# Designing a Helical Binder against a Haloarchaeal Thioesterase

The target is an acyl-CoA thioesterase from Halobacteriales, possibly one domain of a larger protein. Such enzymes split acyl-CoA into a free fatty acid and coenzyme A.

Target sequence: MSQTEPFTTEIAVRYRDLDPENHVNNAVYGTYIEQARLTYLDHVLEKAADDSRVVIAHLSIDYQRPVTLSDESVAVTVRTTELNDSSIPMEFELRTSDGIAATGESVMVTVDEDGDPRPIPSAWRDRITSFEPAL

The binder is a minibinder of 88 residues, built from three helices.

Starting design: SNYYEEQRKLIELSIEIQNRIVDRLEAKIKEGDKFAAKAARRYIADLKDEIVFMEELLEELLASGKDSPEAIKEIMEMLEKLKERVNQ

Predicted complex (target, then binder):
């Protein structure tokens, strides 16, 4: 499943996403990133996703342009940038027809039942490295 | 400008957008795209929650008396059709 183009998913803008200025609320960009990350993991890991739970240790978002309902959807590009012992840094780009609306970074950590970091499952490593040629 | 009229028009636009997205998902499923079927289930679940939110808001707009009842009811009908579509 090697991929030469970055993984991208479309996320619909909802009426309820809008603030009083009729722009997507800044906090909502984080939900678009979360949805895109879940779609990426579902696509890349398939059933192996059940091998571990995760928590998000870090999320940052740089806002560049407002998003409106007229944009209809946001194309979110997702890429794994590193595979550490227990953590998985990822990068995000949120685009509309007007260009880049925001960029983001997150760090996902594989955890055990107690919420403590655990090693990334070998199946996850295999599938992510097969999917991300630049790793 | 009339805030209530503006919100009604944004809800209408949202319904139109949601119908177009459902059209695209249905087309991909018809083509046999297994990822589209999985994506459609996730999208439909989120859309059902959005429909409930929009129904409640349209009822509040109607009860307010600050915008055309006829225009609001027309959008309620559009939303009901979308609701029927996603419940099939």
């Amino acid at each position: 499943m090697s991929q030469t183009e970055p993984f991208t998913t479309e996320i619909a803008v909802r009426y309820r996403d809008l603030d009083p200025e009729n722009h997507v609320n800044n906090a909502v960009y984080g939900t678009y990133i979360e949805q895109a990350r879940l779609t990426y993991l579902d696509h890349v890991l398939e059933k192996a996703a059940d091998d571990s739970r995760v928590v998000i240790a870090h999320l940052s978002i740089d806002y560049q342009r407002p998003v409106t309902l007229s944009d209809e959807s946001v194309a979110v590009t997702v890429r794994t940038t590193e595979l550490n012992d227990s953590s998985i840094p990822m990068e995000f780009e949120l685009r509309t027809s007007d260009g880049i609306a925001a960029t983001g970074e997150s760090v996902m950590v594989t955890v055990d039942e107690d919420g403590d970091p655990r090693p990334i499952p070998s199946a996850w490593r295999d599938r992510i490295t097969s999917f991300e040629p630049a790793l | 400008s009339n805030y209530y009229e503006e919100q009604r028009k944004l809800i209408e636009l949202s319904i139109e957008i949601q119908n177009r997205i459902v059209d695209r998902l249905e087309a991909k499923i018809k083509e046999g795209d297994k990822f589209a079927a999985k994506a459609a289930r996730r999208y439909i679940a989120d859309l059902k929650d959005e429909i409930v939110f929009m129904e409640e808001l349209l009822e509040e707009l109607l009860a307010s008396g600050k915008d055309s009842p006829e225009a609001i009811k027309e959008i309620m009908e559009m939303l009901e059709k979308l609701k029927e579509r996603v419940n099939q």

The site mixes greasy and charged surface. At its centre lies the target's Y15, flanked by two basic residues, R14 and R16. On one side sit the target's N22, L69 and E72; on another, a helix offers T39, D42 and H43. The target's A12 adds a small nonpolar patch.

In the starting design, helix 1 of the binder laid L10, I11, L13 and I17 along Y15, L69 and E72, while its R20 paired with E72. Helix 2 placed K38 and R42 beside D42, and E50 beside R14 and R16.

All structures here are modelled, and binding effects were judged by a computer model's view of the interface, not by experiment. Each variant was compared with the best design so far.

## L13→I and K38→E

This variant carried two replacements, L13→I in helix 1 and K38→E in helix 2. Predicted binding was weaker, so the starting design remained the best design so far. L13 had rested against the target's L69, and isoleucine still did. K38 had formed a salt bridge with the target's D42, whereas glutamate only grazed that residue. The likelier problem is the second change, which set a negative charge near another one, though the pair was not separated.

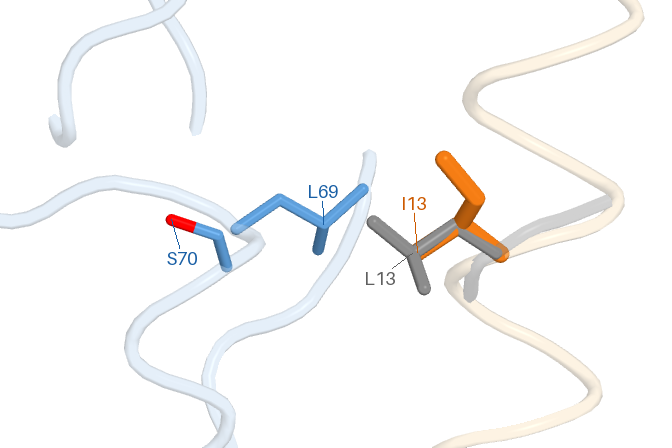
L13→I in close-up, with the old side chain gray, the new one orange and the target's L69 and S70 blue. Here and below, any dashes link polar atoms that lie close in one sampled model; the discussion ignores those that don't recur across predictions.

## L10→Y and E50→K

Here L10→Y in helix 1 was combined with E50→K in helix 2. Predicted binding was far weaker, and the best design so far did not change. L10 had nestled against the target's Y15, N22 and L69, and E50 had paired with R16 while also touching R14. The model found no reliable placement for the variant, so its new contacts cannot be read. Lysine would bring positive charge to a basic patch, a plausible cause of trouble, but the bulkier tyrosine may have contributed too.

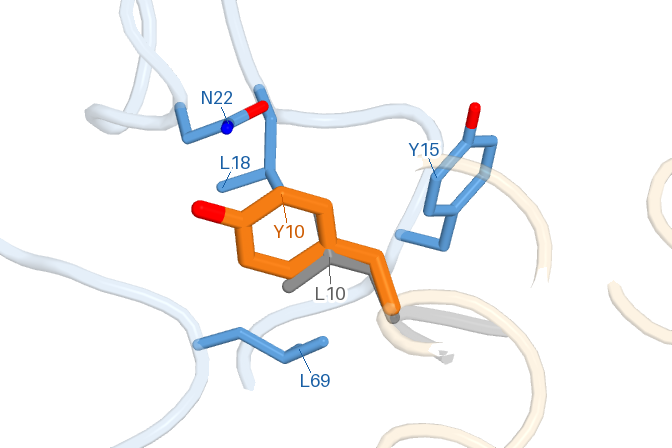
L10→Y, with the variant laid onto the earlier design's pose, near the target's Y15, N22 and L69.

## L10→R and R42→K

The next variant joined L10→R in helix 1 to R42→K in helix 2. Predicted binding was far weaker again, and the best design so far stood. Before the change, L10 filled a mostly greasy spot by the target's Y15, N22 and L69, while R42 hydrogen-bonded to T39 and paired with D42. Once more the model gave no trustworthy pose. Since R42→K kept its positive charge, the charged side chain at position 10 is the stronger suspect, but this is an inference from a paired change.

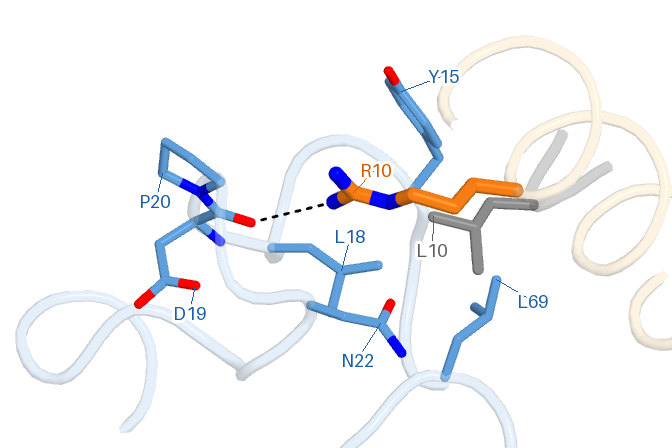
L10→R, shown with the target's Y15, N22 and L69.

## Q18→H and L57→F

Two replacements came together: Q18→H in helix 1 and L57→F in helix 2. Predicted binding was stronger, and this variant became the best design so far. Q18 had only brushed the target's A12 and V13, and H18 made no steady contact at this stage. At position 57, leucine and phenylalanine both lay against the target's Y15. Nearby, M54 of the binder also came to rest on Y15, and Q7 gained a hydrogen bond to N22. An aromatic ring at position 57 could suit the tyrosine, but the gain belongs to the pair.

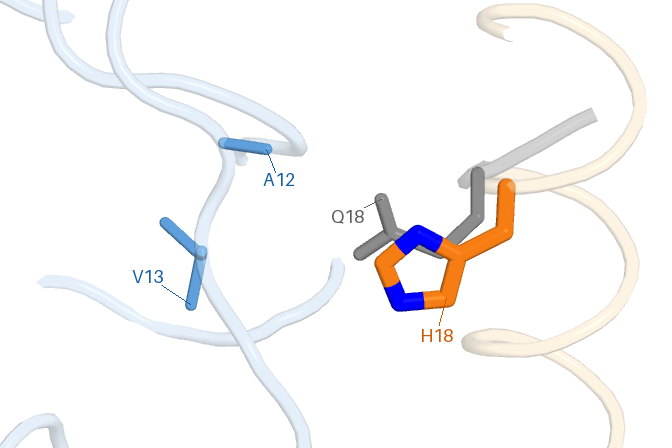
Q18→H beside the target's A12 and V13.

## I11→A

A single replacement, I11→A, trimmed a helix 1 side chain. Predicted binding was about the same, and the best design so far was kept. I11 had lain against the target's Y15; alanine scarcely reached it, and M54 of the binder lost its contact with Y15 as well. The likely reading is that the remaining neighbours of this large tyrosine were enough to hold the interface.

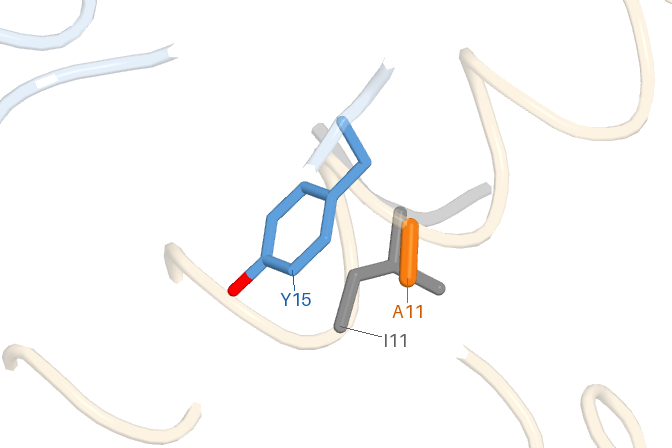
I11→A beside the target's Y15.

## L13→F

This variant changed only L13→F in helix 1. Predicted binding was essentially unchanged, so the best design so far was retained. Leucine had covered the target's L69, and the larger phenylalanine covered L69 and also touched S70. The added contact brought no predicted benefit, which suggests that leucine already met most of the need here.

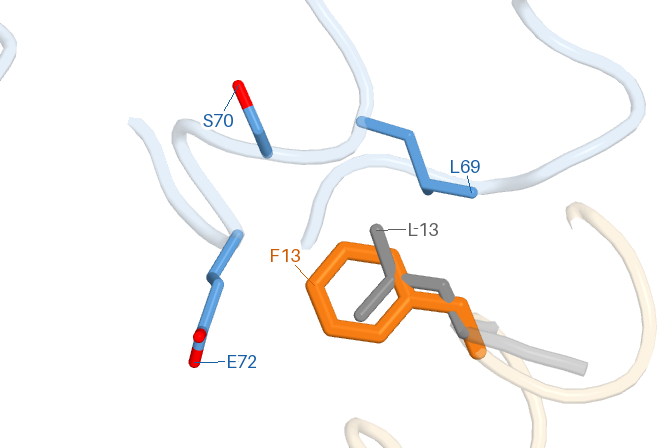
L13→F near the target's L69, S70 and E72.

## Q7→R and L10→I

Two helix 1 residues changed at once, Q7→R and L10→I. Predicted binding was far weaker, and the best design so far stayed in place. Yet R7 kept the hydrogen bonds that Q7 had made to the target's Y15 and N22, and I10 still touched Y15, N22 and L69. One visible loss was the contact between the binder's F57 and Y15. The contacts do not account for so large a drop. They do warn that keeping the same neighbours is no guarantee of an equally good fit.

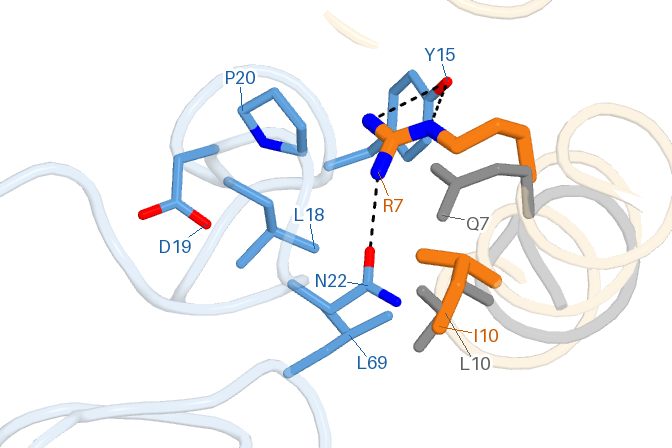
L10→I and Q7→R, with the target's Y15, N22 and L69 among the residues drawn.

## K83→E

K83→E was a lone replacement in helix 3. Predicted binding was stronger, and the variant became the best design so far. K83 had no steady partner on the target, while E83 formed a salt bridge with R16. Other contacts rearranged: S14 hydrogen-bonded to the backbone of Y15, and H18 now lay against A12 and R14, though E50 and F53 gave up some of theirs. Opposite charges offer a simple explanation, since a basic residue facing R16 was exchanged for an acidic one.

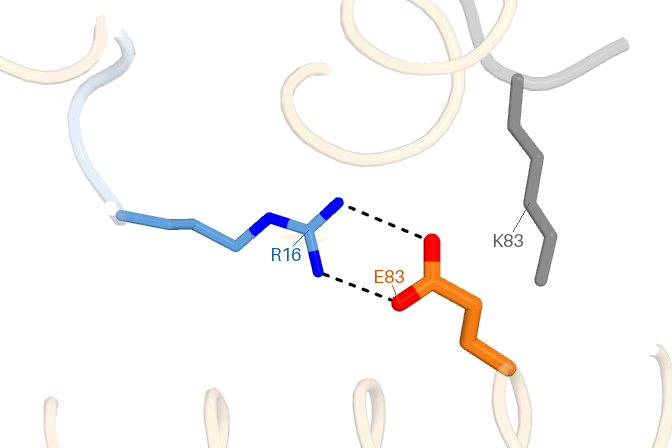
K83→E near the target's R16, with the old binder laid onto the new pose.

## A39→E

In helix 2, A39→E was the only replacement. Predicted binding was weaker, and the best design so far remained. A39 had sat against the target's D42, but E39 made no steady contact and the whole pose moved. K38 gained a salt bridge with D42, while S14 lost its hydrogen bond to the backbone of Y15 and H18 left A12 and R14. Glutamate is larger than alanine and carries the same charge as D42, so crowding, repulsion or both may have driven the shift.

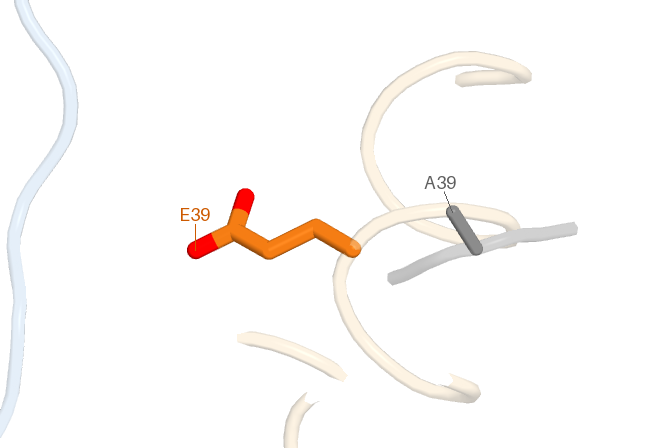
A39→E, with the old binder laid onto the new pose and no target residue close enough to be drawn.

## L10→Q and I11→T

Neighbouring helix 1 residues were replaced together, L10→Q and I11→T. Predicted binding was weaker, leaving the best design so far as it was. Both new side chains still reached the target: Q10 touched Y15, N22 and L69, and T11 touched Y15. What changed was their character, with two greasy side chains giving way to polar ones. That probably suits a nonpolar contact less well, though the shares of the two replacements are unknown.

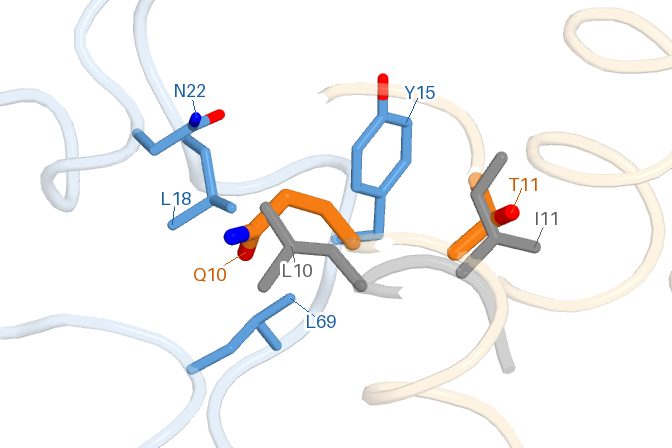
L10→Q and I11→T near the target's Y15, N22 and L69.

## S14→A and E50→G

S14→A in helix 1 was paired with E50→G in helix 2. Predicted binding was far weaker, and the best design so far was not displaced. S14 had hydrogen-bonded to the backbone of the target's Y15; alanine kept only the contact with L69. E50 had bridged R14 and R16, and glycine, with no side chain, reached neither. Removing an acid from between two basic residues seems the more costly loss, but the variant does not isolate it.

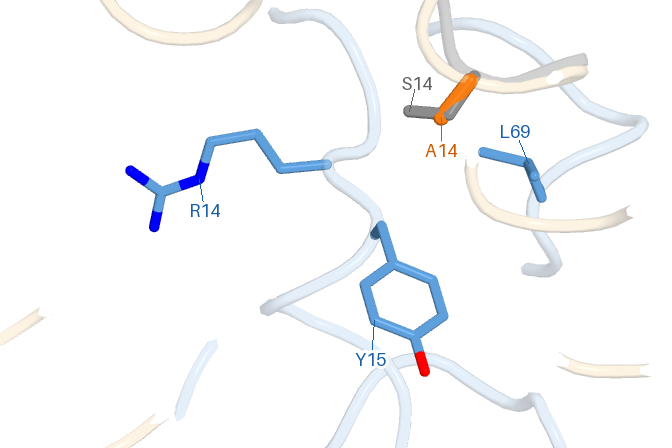
S14→A beside the target's R14, Y15 and L69.

## D33→N and E60→L

This variant combined D33→N, in the loop between helices 1 and 2, with E60→L in helix 2. Predicted binding was stronger, and it became the best design so far. D33 had been near the target's E46, which has the same negative charge; N33 is neutral and made no steady contact. Position 60 touched the target neither before nor after. Elsewhere, I21 reached E10 and A36 reached H43. Relief of repulsion at position 33 is a reasonable inference, but the contribution of E60→L is unknown.

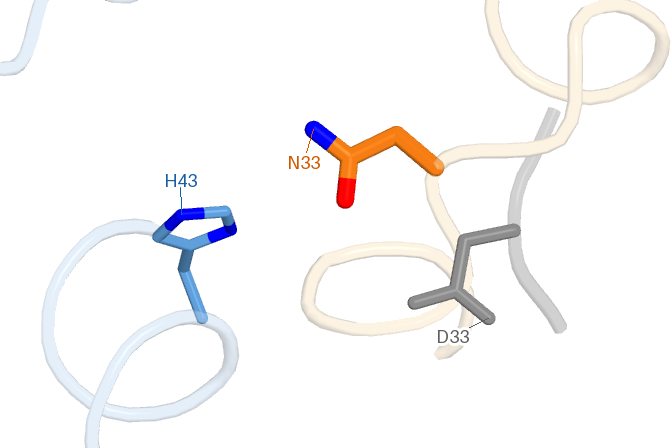
D33→N, drawn with the target's H43.

## I11→V and R24→L

Two helix 1 replacements were made, I11→V and R24→L. Predicted binding was far weaker, and the best design so far held. I11 had rested on the target's Y15, and R24 had formed a salt bridge with E10. No dependable pose emerged for the variant. Because I11→A alone had made little difference, the loss of the positive charge opposite E10 is the likelier cause, although I11→V was never tried alone.

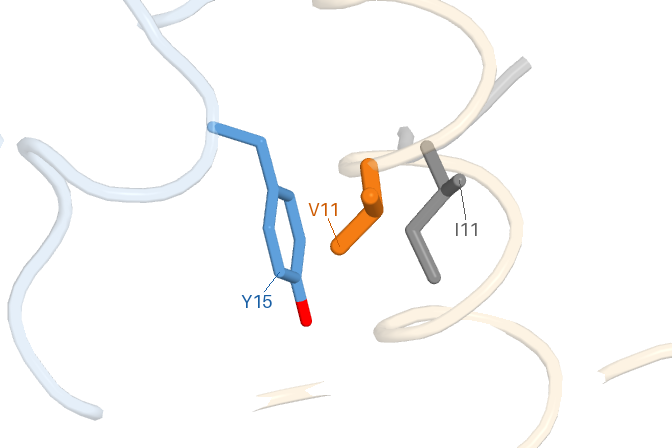
I11→V beside the target's Y15, with the variant laid onto the earlier design's pose.

## R20→D and A39→V

R20→D in helix 1 accompanied A39→V in helix 2. Predicted binding was far weaker, and the best design so far was unchanged. R20 had paired with the target's E72, but D20 made no steady contact. V39 kept its neighbours T39 and D42, kept the hydrogen bond from its own backbone to D42, and added L38. The charge reversal facing E72 therefore looks more harmful than the modest gain in size at position 39, with the usual doubt about a pair.

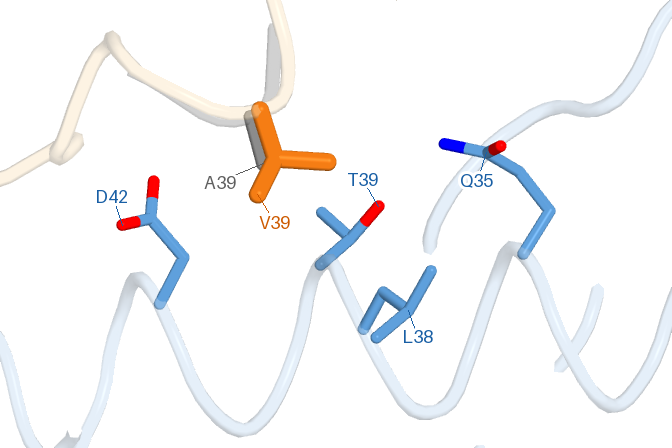
A39→V among the target's Q35, L38, T39 and D42.

## L13→G and F35→Q

The replacements here were L13→G in helix 1 and F35→Q in the loop before helix 2. Predicted binding was weaker, so the best design so far carried on. L13 had covered the target's L69, and glycine left that contact empty. F35 had merely skimmed H43, while Q35 settled against K47. Q7 also lost its contact with Y15 and its hydrogen bond to N22. The missing greasy side chain at position 13 is a likely contributor, though not a proven one.

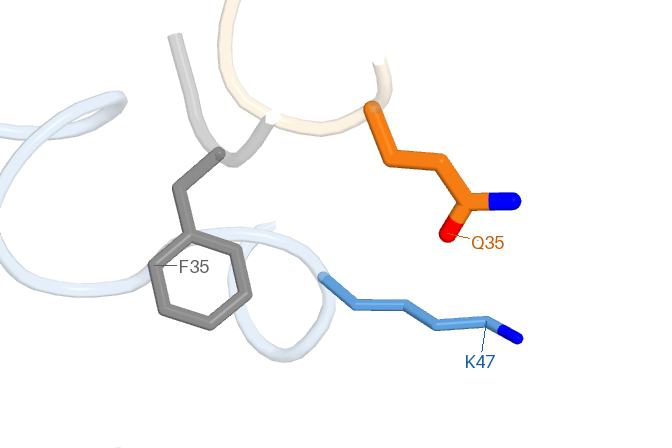
F35→Q beside the target's K47, with the old binder laid onto the new pose.

## H18→I and F35→E

H18→I in helix 1 was joined by F35→E in the loop. Predicted binding was far weaker, and the best design so far was kept. H18 had touched the target's A12 and R14; I18 held neither, and E35 found no steady partner. The pose moved, costing S14 its hydrogen bond to the backbone of Y15 and I21 its contacts with E10 and A12. The contacts show what was lost, but not which replacement set off the movement.

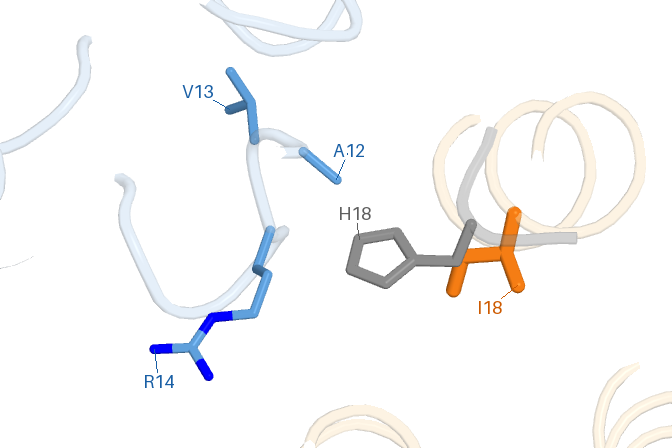
H18→I near the target's A12, V13 and R14.

## H18→V and E50→D

Finally, H18→V in helix 1 was combined with E50→D in helix 2. Predicted binding was far weaker, and the best design so far stayed the same. V18 lost the contacts H18 had made with the target's A12 and R14. D50 kept its salt bridge with R14 but not the one with R16, perhaps because aspartate is shorter than glutamate. The pose also shifted, and R24 lost its salt bridge with E10. Both changes may have contributed.

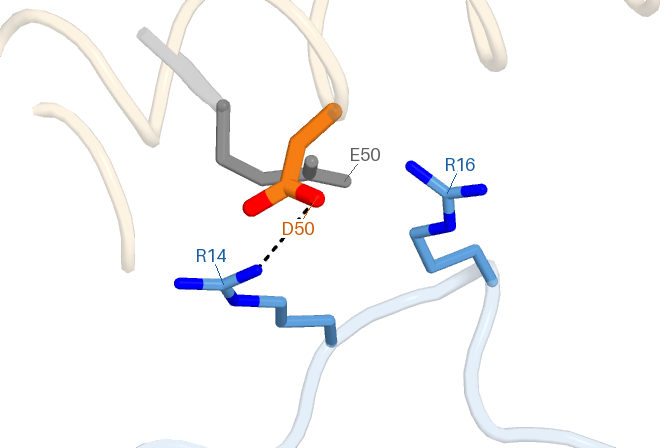
E50→D beside the target's R14 and R16.

## The final design

The overall best was the variant that introduced D33→N and E60→L, on top of Q18→H, L57→F and K83→E. Its predicted binding was far stronger than that of the starting design.

Final design: SNYYEEQRKLIELSIEIHNRIVDRLEAKIKEGNKFAAKAARRYIADLKDEIVFMEEFLELLLASGKDSPEAIKEIMEMLEKLEERVNQ

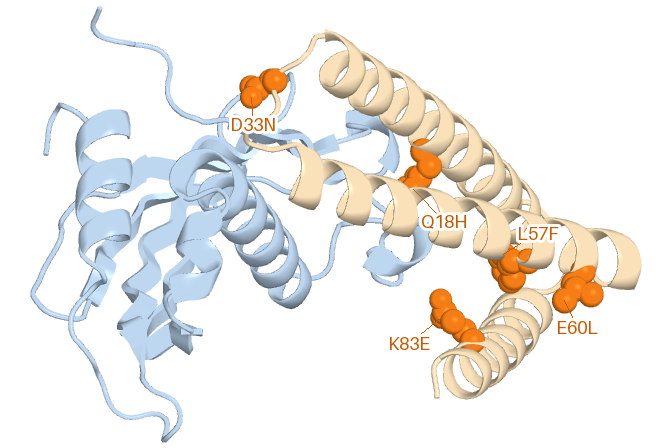
The whole final complex, with the target pale blue, the binder pale orange, and the side chains that differ from the start as orange spheres.

## What this target wants from a binder

The predictions favored a greasy strip on helix 1, facing the target's Y15 and L69. Position 10 appeared to want leucine: tyrosine, arginine, isoleucine and glutamine all appeared in weaker variants, though always with a second replacement. Position 13 accepted leucine or phenylalanine about equally, while the variants with isoleucine or glycine there were weaker pairs. Position 11 was more forgiving, since alanine alone changed little.

Charge matching was the other main theme. Acids suited the basic pair R14 and R16. K83→E, tested alone, supports this most clearly, and every variant that altered E50, even to aspartate, was predicted to be far weaker, though always alongside another change. Bases suited the target's acids: R20 opposite E72 and R24 opposite E10 were each lost in a far weaker pair.

Near D42, the predictions favored a small, uncharged residue at position 39, where glutamate alone weakened binding. They also advised against an acid at position 38, with less certainty. Histidine at position 18 came to touch A12 and R14, and both pairs that replaced it fared far worse. In the loop, a neutral residue at position 33 seemed preferable to an acid near E46.

The things to avoid, then, are like charges facing each other, polar or charged side chains in the greasy strip, and the assumption that preserved contacts mean preserved binding.